# Mutating a minibinder against TtuA

The target is the HTH-type transcriptional regulator TtuA: MEDLPLHDLDAFAAIARERSFRAAARKRGVSASSLSDSVRRLEERVGVRLLNRTTRSVTPTEAGERLLERLAPALGEVAQALQQLDSFRDSPSGTLRLNVPVIALRLFLPDLAIRFLKRYPQISLEMVGEDTFVDVLAAGYDAGIRYGERLERDMIAVPIGPRRQRYVTAAAPDYLVRRGVPKHPRDLLEHDCIRHRFLSGATLPWEFERGQETLMITPKGPFIANAIDMEISAAIAGLGVIRTFEEVLSPAIEMGALVPILGAWVTEFSGPFLYYAGRKHLPPALRAFVDFVKDERGRSG

The starting design is a 77-residue minibinder: EELDDEELEEVLSYLQRIKEAREYFGEYFSFFSGILRNILEQLENVEDEEDFRRFSEYLRKDYEFERDDGLLVIRRR

Structure prediction before any mutation:
């Protein structure tokens, strides 16, 4: 094997990830011209263009994307090899990147992350919220969190967070006085519902279940947001009915700012899992996190 | 009330949109009720027109549907 141009390959991957020479250069502590030279050398060596460049953006070419599919995981393995040296130290260190559902950042993850980082102060933790399923390894994450128990071969799943989840439907007292209390999910067709649009562009129907019956309501209303905090504020202000995770609404319900409705109609589902690739030697930061999650699950029940 | 072919296609289109929209939460089977989960599991096995005919018969046999603007109700027979 001839010399591998690892420096130039890493530069290419960084620029593709940031979609900007300047952003990539800033993160790496080098000049943008240095990164440009690295990519130019790489393109000359391989004989094809790897990046498209416009005045507005930087994106991989078809050849560039093909290279990244193999290069990004390979660079991850190199980084993990270096991180294995942490086993010869008193405290694990390194970067741990997790891909998580956006809603989980509003649920159990903040408290868990804070406790984890207080116990492992040498670890840098990055949590990235995503609305769509992502192949976590191909995207450069160490692990992912998702609601689902079906595993691909060679993936490990560990329970994380509460094991049972519920949606609850609620509205402000002032709203209910003004518009009436829905007594059946069908009544929501005549109500203002606060809707969530995921970053994918999708909105979800509201599913209600009782006995041998399932209803799906397409909610209607004047307010749609992609941020749960705005939706909660709108509901508290009396703009309409909200339906989301019980844990998210519990503070407002306990204070009387929101009143739960339609309680006979249950939507309950299983808690999420932390999933990662099965390996003989886990990166130390990931091992520390997995062990921490297992300890917290046993304590929290 | 039994679905005709056009109504069945509308129900199927609606179910497919729900499935795609909830893809974000990983395996969709964990997020659906038992009724909806069973139906979507059978839909996953539909690959050709003969499979579609068997699936359609399954739906008509085992479930009752009520549809209106913005509403879909599924009841197990």
């Amino acid at each position: 094997m001839e010399d591998l141009p690892l420096h130039d390959l890493d530069a290419f991957a960084a620029i593709a990830r940031e979609r900007s020479f300047r952003a990539a250069a800033r993160k790496r502590g080098v000049s943008a011209s240095s990164l440009s030279d690295s990519v130019r050398r790489l393109e000359e060596r391989v004989g094809v263009r790897l990046l498209n460049r416009t005045t507005r953006s930087v994106t991989p070419t078809e050849a560039g994307e093909r290279l990244l599919e193999r290069l990004a995981p390979a660079l991850g393995e190199v980084a993990q090899a270096l991180q294995q040296l942490d086993s010869f130290r008193d405290s694990p260190s390194g970067t741990l990147r997790l891909n998580v559902p956006v809603i989980a950042l509003r649920l159990f993850l903040p408290d868990l992350a804070i406790r984890f980082l207080k116990r492992y102060p040498q670890i840098s933790l990055e949590m990235v919220g995503e609305d769509t399923f992502v192949d976590v390894l191909a995207a450069g994450y160490d692990a992912g969190i998702r609601y689902g128990e079906r595993l691909e071969r060679d993936m490990i799943a560990v329970p994380i967070g509460p094991r049972r989840q519920r949606y609850v439907t609620a509205a402000a007292p002032d709203y209910l006085v003004r518009r009436g209390v829905p007594k059946h999910p069908r009544d929501l067709l005549e109500h203002d519902c606060i809707r969530h649009r995921f970053l994918s562009g999708a909105t979800l129907p509201w599913e209600f279940e009782r006995g041998q019956e399932t209803l799906m309501i397409t909610p209607k209303g004047p307010f749609i947001a992609n941020a749960i905090d705005m939706e909660i504020s709108a509901a508290i202000a009396g703009l309409g009915v909200i339906r989301t995770f019980e844990e998210v609404l519990s503070p407002a319900i306990e204070m009387g700012a929101l009143v739960p409705i339609l309680g006979a109609w249950v939507t309950e589902f299983s808690g999420p899992f932390l999933y990662y690739a099965g390996r003989k030697h886990l990166p130390p930061a990931l091992r520390a996190f997995v062990d921490f999650v297992k300890d917290e699950r046993g304590r929290s029940g | 009330e039994e679905l005709d072919d056009e109504e069945l296609e509308e129900v199927l289109s609606y179910l497919q949109r729900i499935k795609e929209a909830r893809e974000y939460f990983g395996e969709y089977f964990s997020f659906f009720s038992g009724i909806l989960r069973n139906i979507l599991e059978q839909l996953e096995n539909v690959e050709d027109e003969e499979d579609f005919r068997r699936f359609s018969e399954y739906l008509r046999k085992d479930y009752e549907f009520e549809r209106d603007d913005g509403l879909l109700v599924i009841r197990r027979r």

The binder's second strand pairs with the target backbone from Q212 to T218, flanked by salt bridges to target R186, E213 and K220. Its first helix and the following loop cover a mixed surface that includes target F198, L204, F269 and the acidic E207. Every target residue discussed is numbered above 77, so lower numbers always mean the binder.

All structures and binding effects here are computed, not measured, and may be mistaken.

## Round 1: S33T and R76H

Predicted binding after S33T and R76H is about the same. In the loop, S33 hydrogen-bonds to target E207 and T214, whereas threonine bonds to E209 and the E268 backbone and touches F269. Strand position 76 keeps its backbone bond to Q212, which needs no particular side chain. The starting design remains the current lead.

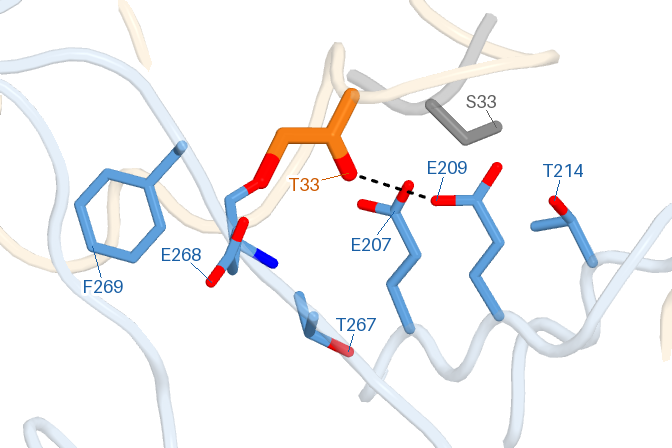
S33T near target E207, E209, T214 and F269, with the old side chain gray, the new one orange and target residues blue. Each close-up shows one of several predicted models, with close polar atoms joined by dashes; some don't hold up in repeat predictions, and the text doesn't count them.

## Round 2: L15Q and V73I

With L15Q and V73I, the complex is expected to be far less stable, so both are dropped. Helix position 15 has no steady target contact either way, and strand position 73 still meets E213 and L215. Yet the pose shifts, and binder Y14, I18 and Y24 lose contacts. Glutamine may disturb the binder's own packing, though its effect isn't isolated.

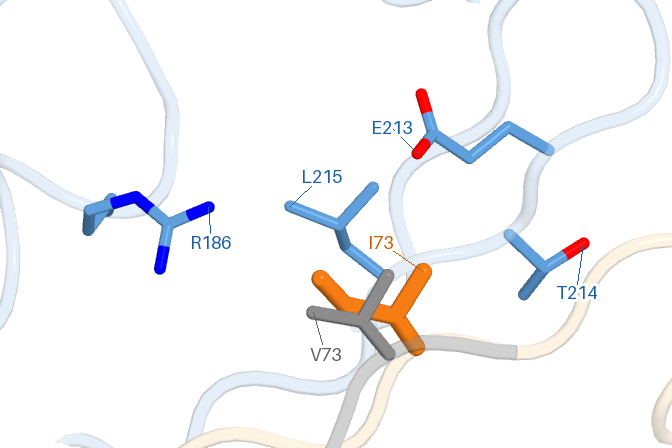
V73I beside target R186, E213, T214 and L215.

## Round 3: L15Y and G34W

For the L15Y and G34W variant, predicted affinity falls far below the current lead's. Originally L15 lacks a steady partner and G34, in the second helix, just grazes target E209. The mutant cannot be placed reliably, so crowding by the two large rings is only a guess.

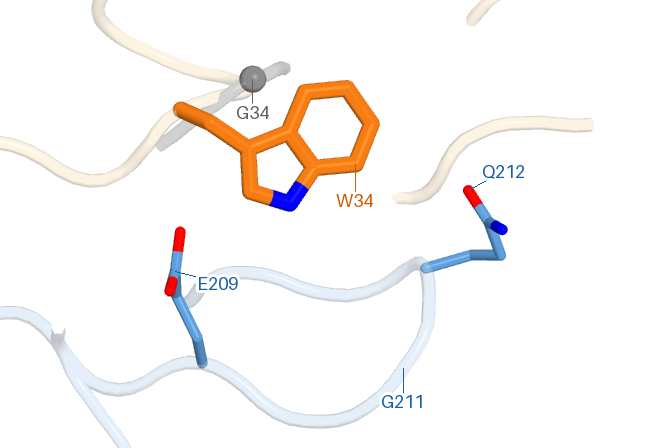
G34W near target E209, G211 and Q212.

## Round 4: E66F and I74K

Modelled binding after E66F and I74K is much weaker, and neither is kept. Phenylalanine cannot reproduce the salt bridge from first-strand E66 to target R186, and lysine puts a charge where I74 lay against M216. Either could be costly, but there is no dependable pose to inspect.

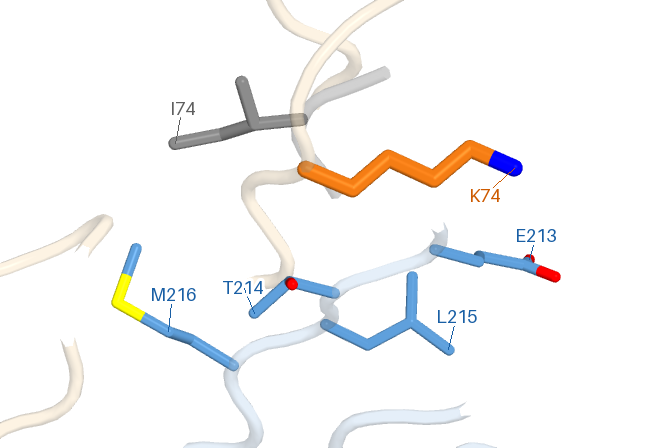
I74K alongside target E213 through M216.

## Round 5: Y24R and F32T

If the binder acquires Y24R and F32T, the complex is predicted to be about as stable as before. Helix position 24 trades packing against target T132 and F198 for a backbone bond to F133, perhaps an even exchange. Loop position 32 only brushes E207 with either side chain. The current lead stands.

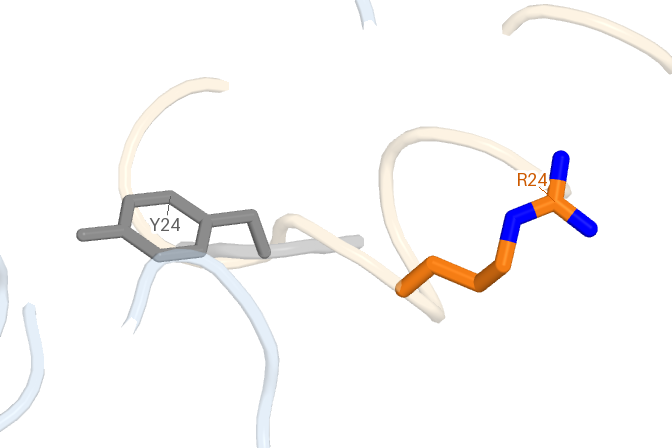
Y24R, with the old binder superimposed on the new pose and no target residue close enough to draw.

## Round 6: F25I and F32R

For the F25I and F32R variant, computed affinity rises, making it the current lead. Where F32 hardly reached target E207, R32 forms a salt bridge and a backbone hydrogen bond with it, bonds to Y167, and lies against T267 and F269. In the helix, I25 keeps F198 but gives up L204. Arginine's long stem and positive tip seem suited to an acid among aromatics, although the two mutations cannot be credited separately.

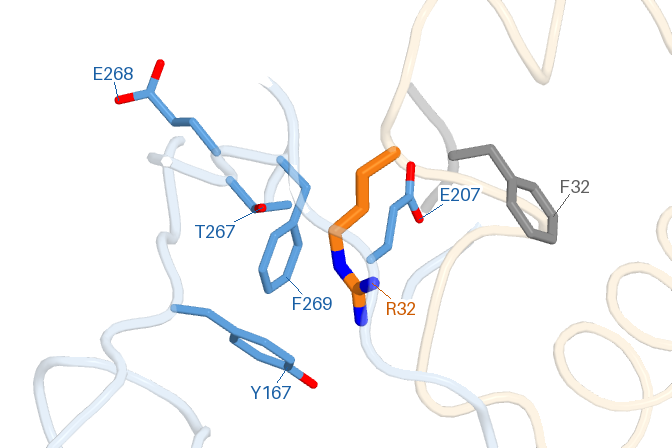
F32R among target Y167, E207, T267 and F269.

## Round 7: Y28H and F29W

Binding after Y28H and F29W is predicted to be essentially unchanged, so neither carries forward. Loop residue 28 exchanges contacts with target Y167, F198 and L204 for a backbone bond to Y147. W29 leaves the patch around Y147 and F269 that F29 covered, but binder F31 moves onto it, which may compensate.

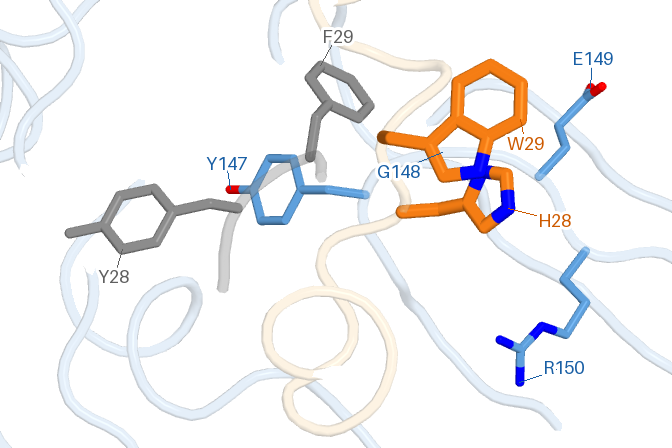
Y28H and F29W near target Y147 through R150, with the old binder overlaid on the new pose.

## Round 8: F29P and S33D

Given F29P and S33D, the modelled complex is about as stable as the current lead's, and the pair is set aside. Proline retains target Y147 and F269 from phenylalanine's broader footprint. D33 loses serine's contacts with E207 and T214, plausibly through repulsion between acids. Gains elsewhere, including binder Y14 against M216, may offset this.

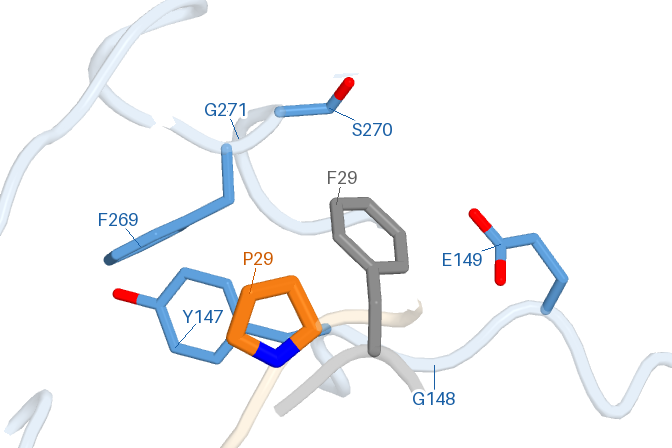
F29P near target Y147, G148, E149 and F269.

## Round 9: E66N and V73I

For E66N with V73I, predicted affinity falls relative to the current lead. Neutral N66 loses the salt bridge to target R186, while I73 keeps valine's partners, E213 and L215. The missing charge pair is the visible suspect, but V73I also featured in round 2 and may contribute.

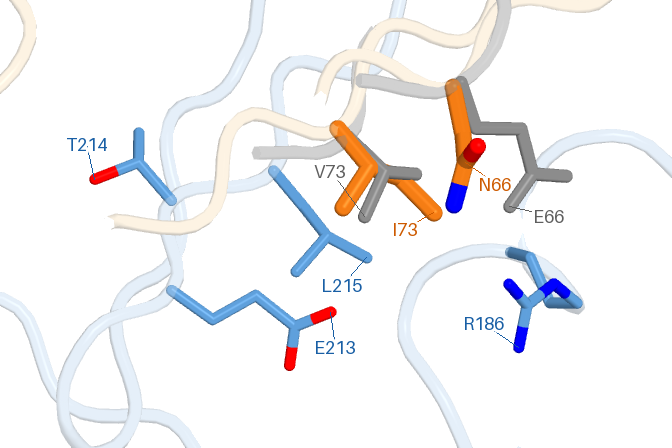
V73I and E66N with target R186, E213 and L215.

## Round 10: I18V and F29P

Computed binding after I18V and F29P is stronger, and both join F25I and F32R in the current lead. The shorter V18 still reaches target P205 from the helix, while P29 gives up phenylalanine's packing and merely skims Y147. Binder E27 no longer sits close to the like-charged D131. That relief, or a stiffer loop, might help, but F29P brought no gain alongside S33D, so the cause remains open.

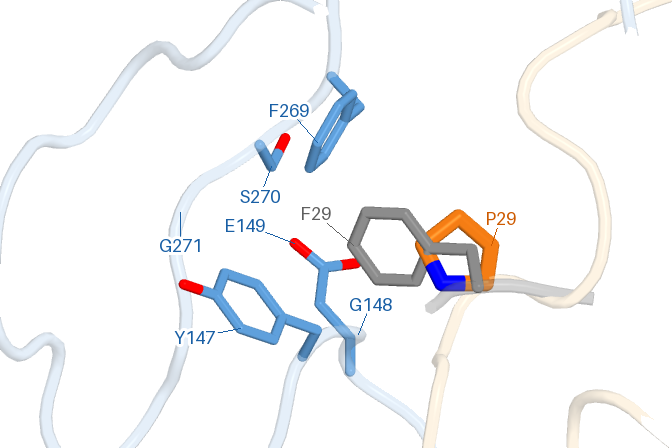
F29P beside target Y147, E149, F269 and S270.

## Round 11: Y14F and I74N

Should the binder take on Y14F and I74N, the complex is expected to be much less stable, and both are discarded. Helix residue Y14 was only loosely touching target P205, M216 and T218, while I74 made a backbone bond to T214. No trustworthy pose emerges. Together with I74K, this suggests that position 74 needs a hydrophobic, strand-favoring residue, though neither mutation was tried alone.

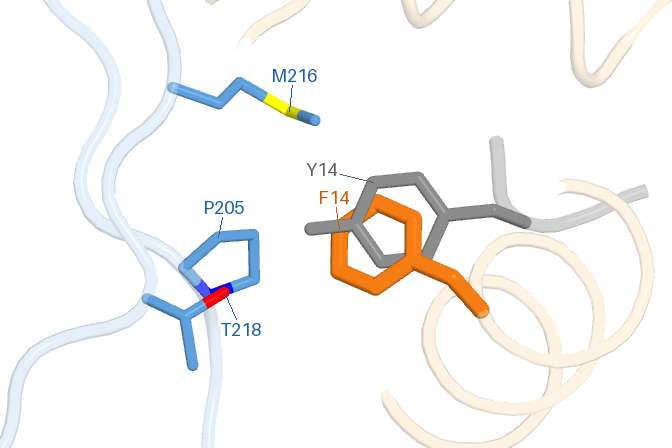
Y14F near target P205, M216 and T218.

## Round 12: R22H and G70I

For the R22H and G70I variant, modelled affinity drops below the current lead's. In the helix, H22 still touches target L204 but loses arginine's salt bridge to E207, as one might expect of a shorter, mostly neutral residue. I70 keeps the backbone bond to T218 and adds packing there and on L189. The lost bridge, or strain from replacing a loop glycine, may outweigh that addition.

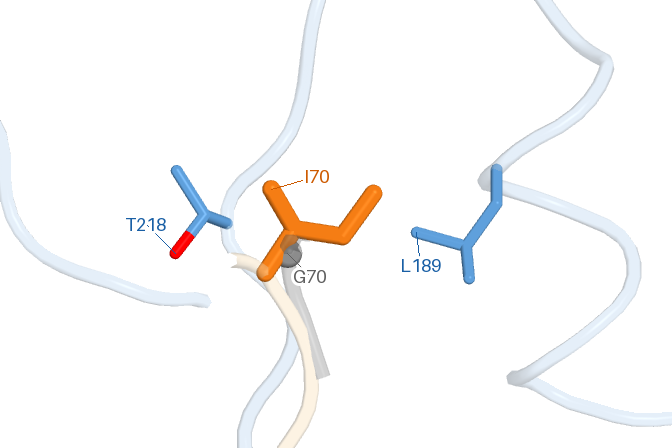
G70I beside target L189 and T218.

## Round 13: F31V and S33H

Predicted binding after F31V and S33H is weaker, leaving the current lead in place. F31 rested on target E207 and M216, whereas the smaller valine meets F269. H33 loses the backbone bond to E207 and the contact with T214, and scarcely reaches E209. The loop's hold around E207 appears to loosen.

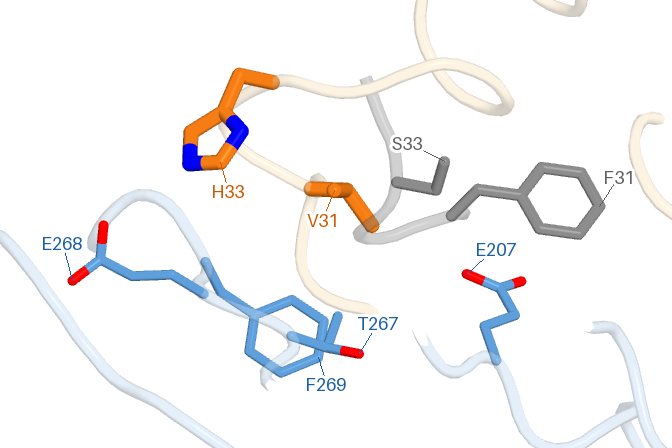
F31V and S33H near target E207, T267 and F269, with the old binder superimposed on the new pose.

## Round 14: E27S and R32S

With E27S and R32S, the complex is computed to be about as stable as before, and neither is adopted. E27 had only glancing contacts, while S27 touches target P101 and hydrogen-bonds to D131. S32 sheds arginine's packing but still hydrogen-bonds to E207. Either arginine is dispensable in this loop or S27 makes up for it.

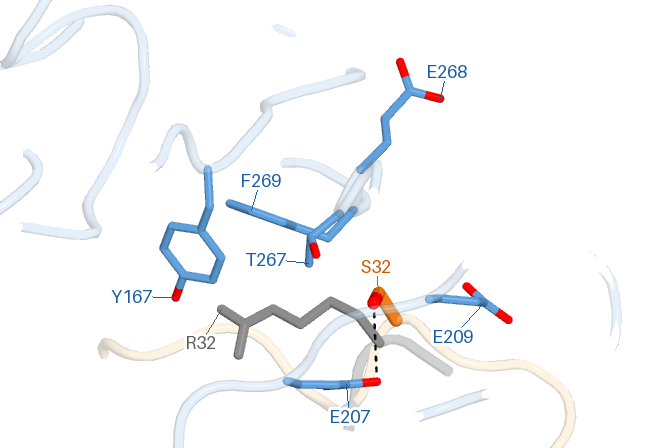
R32S among target Y167, E207, T267 and F269.

## Round 15: E27W and V73L

For the E27W and V73L variant, predicted affinity declines, so the current lead stays. W27 settles against target P101, I103, Y147, F198 and F245 and bonds to D131. Meanwhile L73 keeps L215 but loses E213, and binder Y28, F31 and R32 each lose a contact. The ring may displace its loop neighbors, or leucine may suit the strand less well than valine.

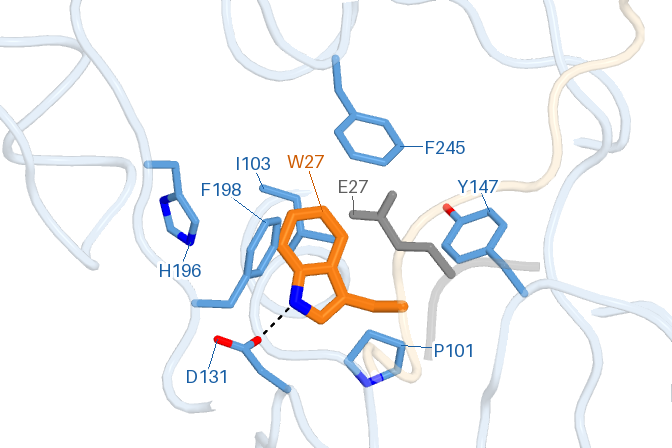
E27W among target P101, I103, D131, Y147, F198 and F245.

## Round 16: E27R and F31Q

Binding after E27R and F31Q is predicted to be weaker, and neither is retained. R27 bonds to target N99 and contacts P101 and D131, but also the positive R146. Q31 bonds to E207 and touches T267, giving up phenylalanine's contact with M216. As in round 13, losing that aromatic ring may be the cost.

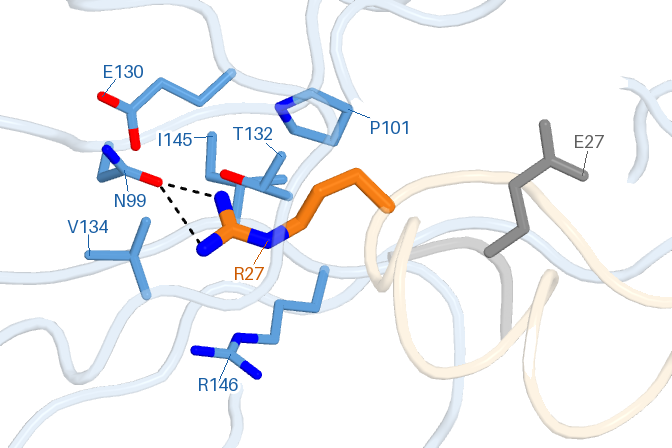
E27R near target N99, P101 and R146.

## The final design and what TtuA wants

The best design carries I18V, F25I, F29P and F32R, and is predicted to bind far better than the start: EELDDEELEEVLSYLQRVKEAREYIGEYPSFRSGILRNILEQLENVEDEEDFRRFSEYLRKDYEFERDDGLLVIRRR

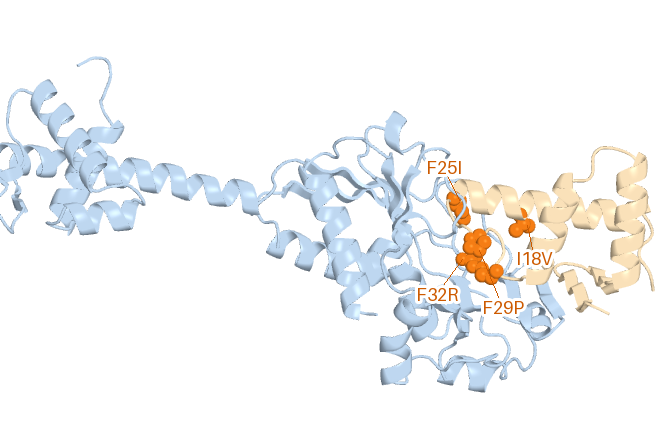
The final complex, with the target pale blue, the binder pale orange and the mutated side chains as orange spheres.

In this confidently modelled interface, binder positions 70, 72, 74 and 76 pair with the target backbone. The predictions favor keeping valine at 73 and isoleucine at 74, along with complementary charges: binder E66 against target R186, and R22 against E207. The bridges from D69 to K220 and R75 to E213 persist but were never tested.

On the first helix, they favor modest hydrophobic residues, with V18 on target P205 and I25 on F198 and L204. In the loop, they favor an aromatic at 31 against M216 and hydrogen bonding to E207 from position 32, supported by S33. Proline is accommodated at 29, beside Y28's backbone bonds to Y147 and G148.

They disfavor variants that make 74 polar, remove the charge at 22 or 66, or replace L15, F31, G34 or G70, and extra packing at 27 or 70 is no assurance of a gain. Because every mutation came in a pair, these preferences for individual positions remain inferences.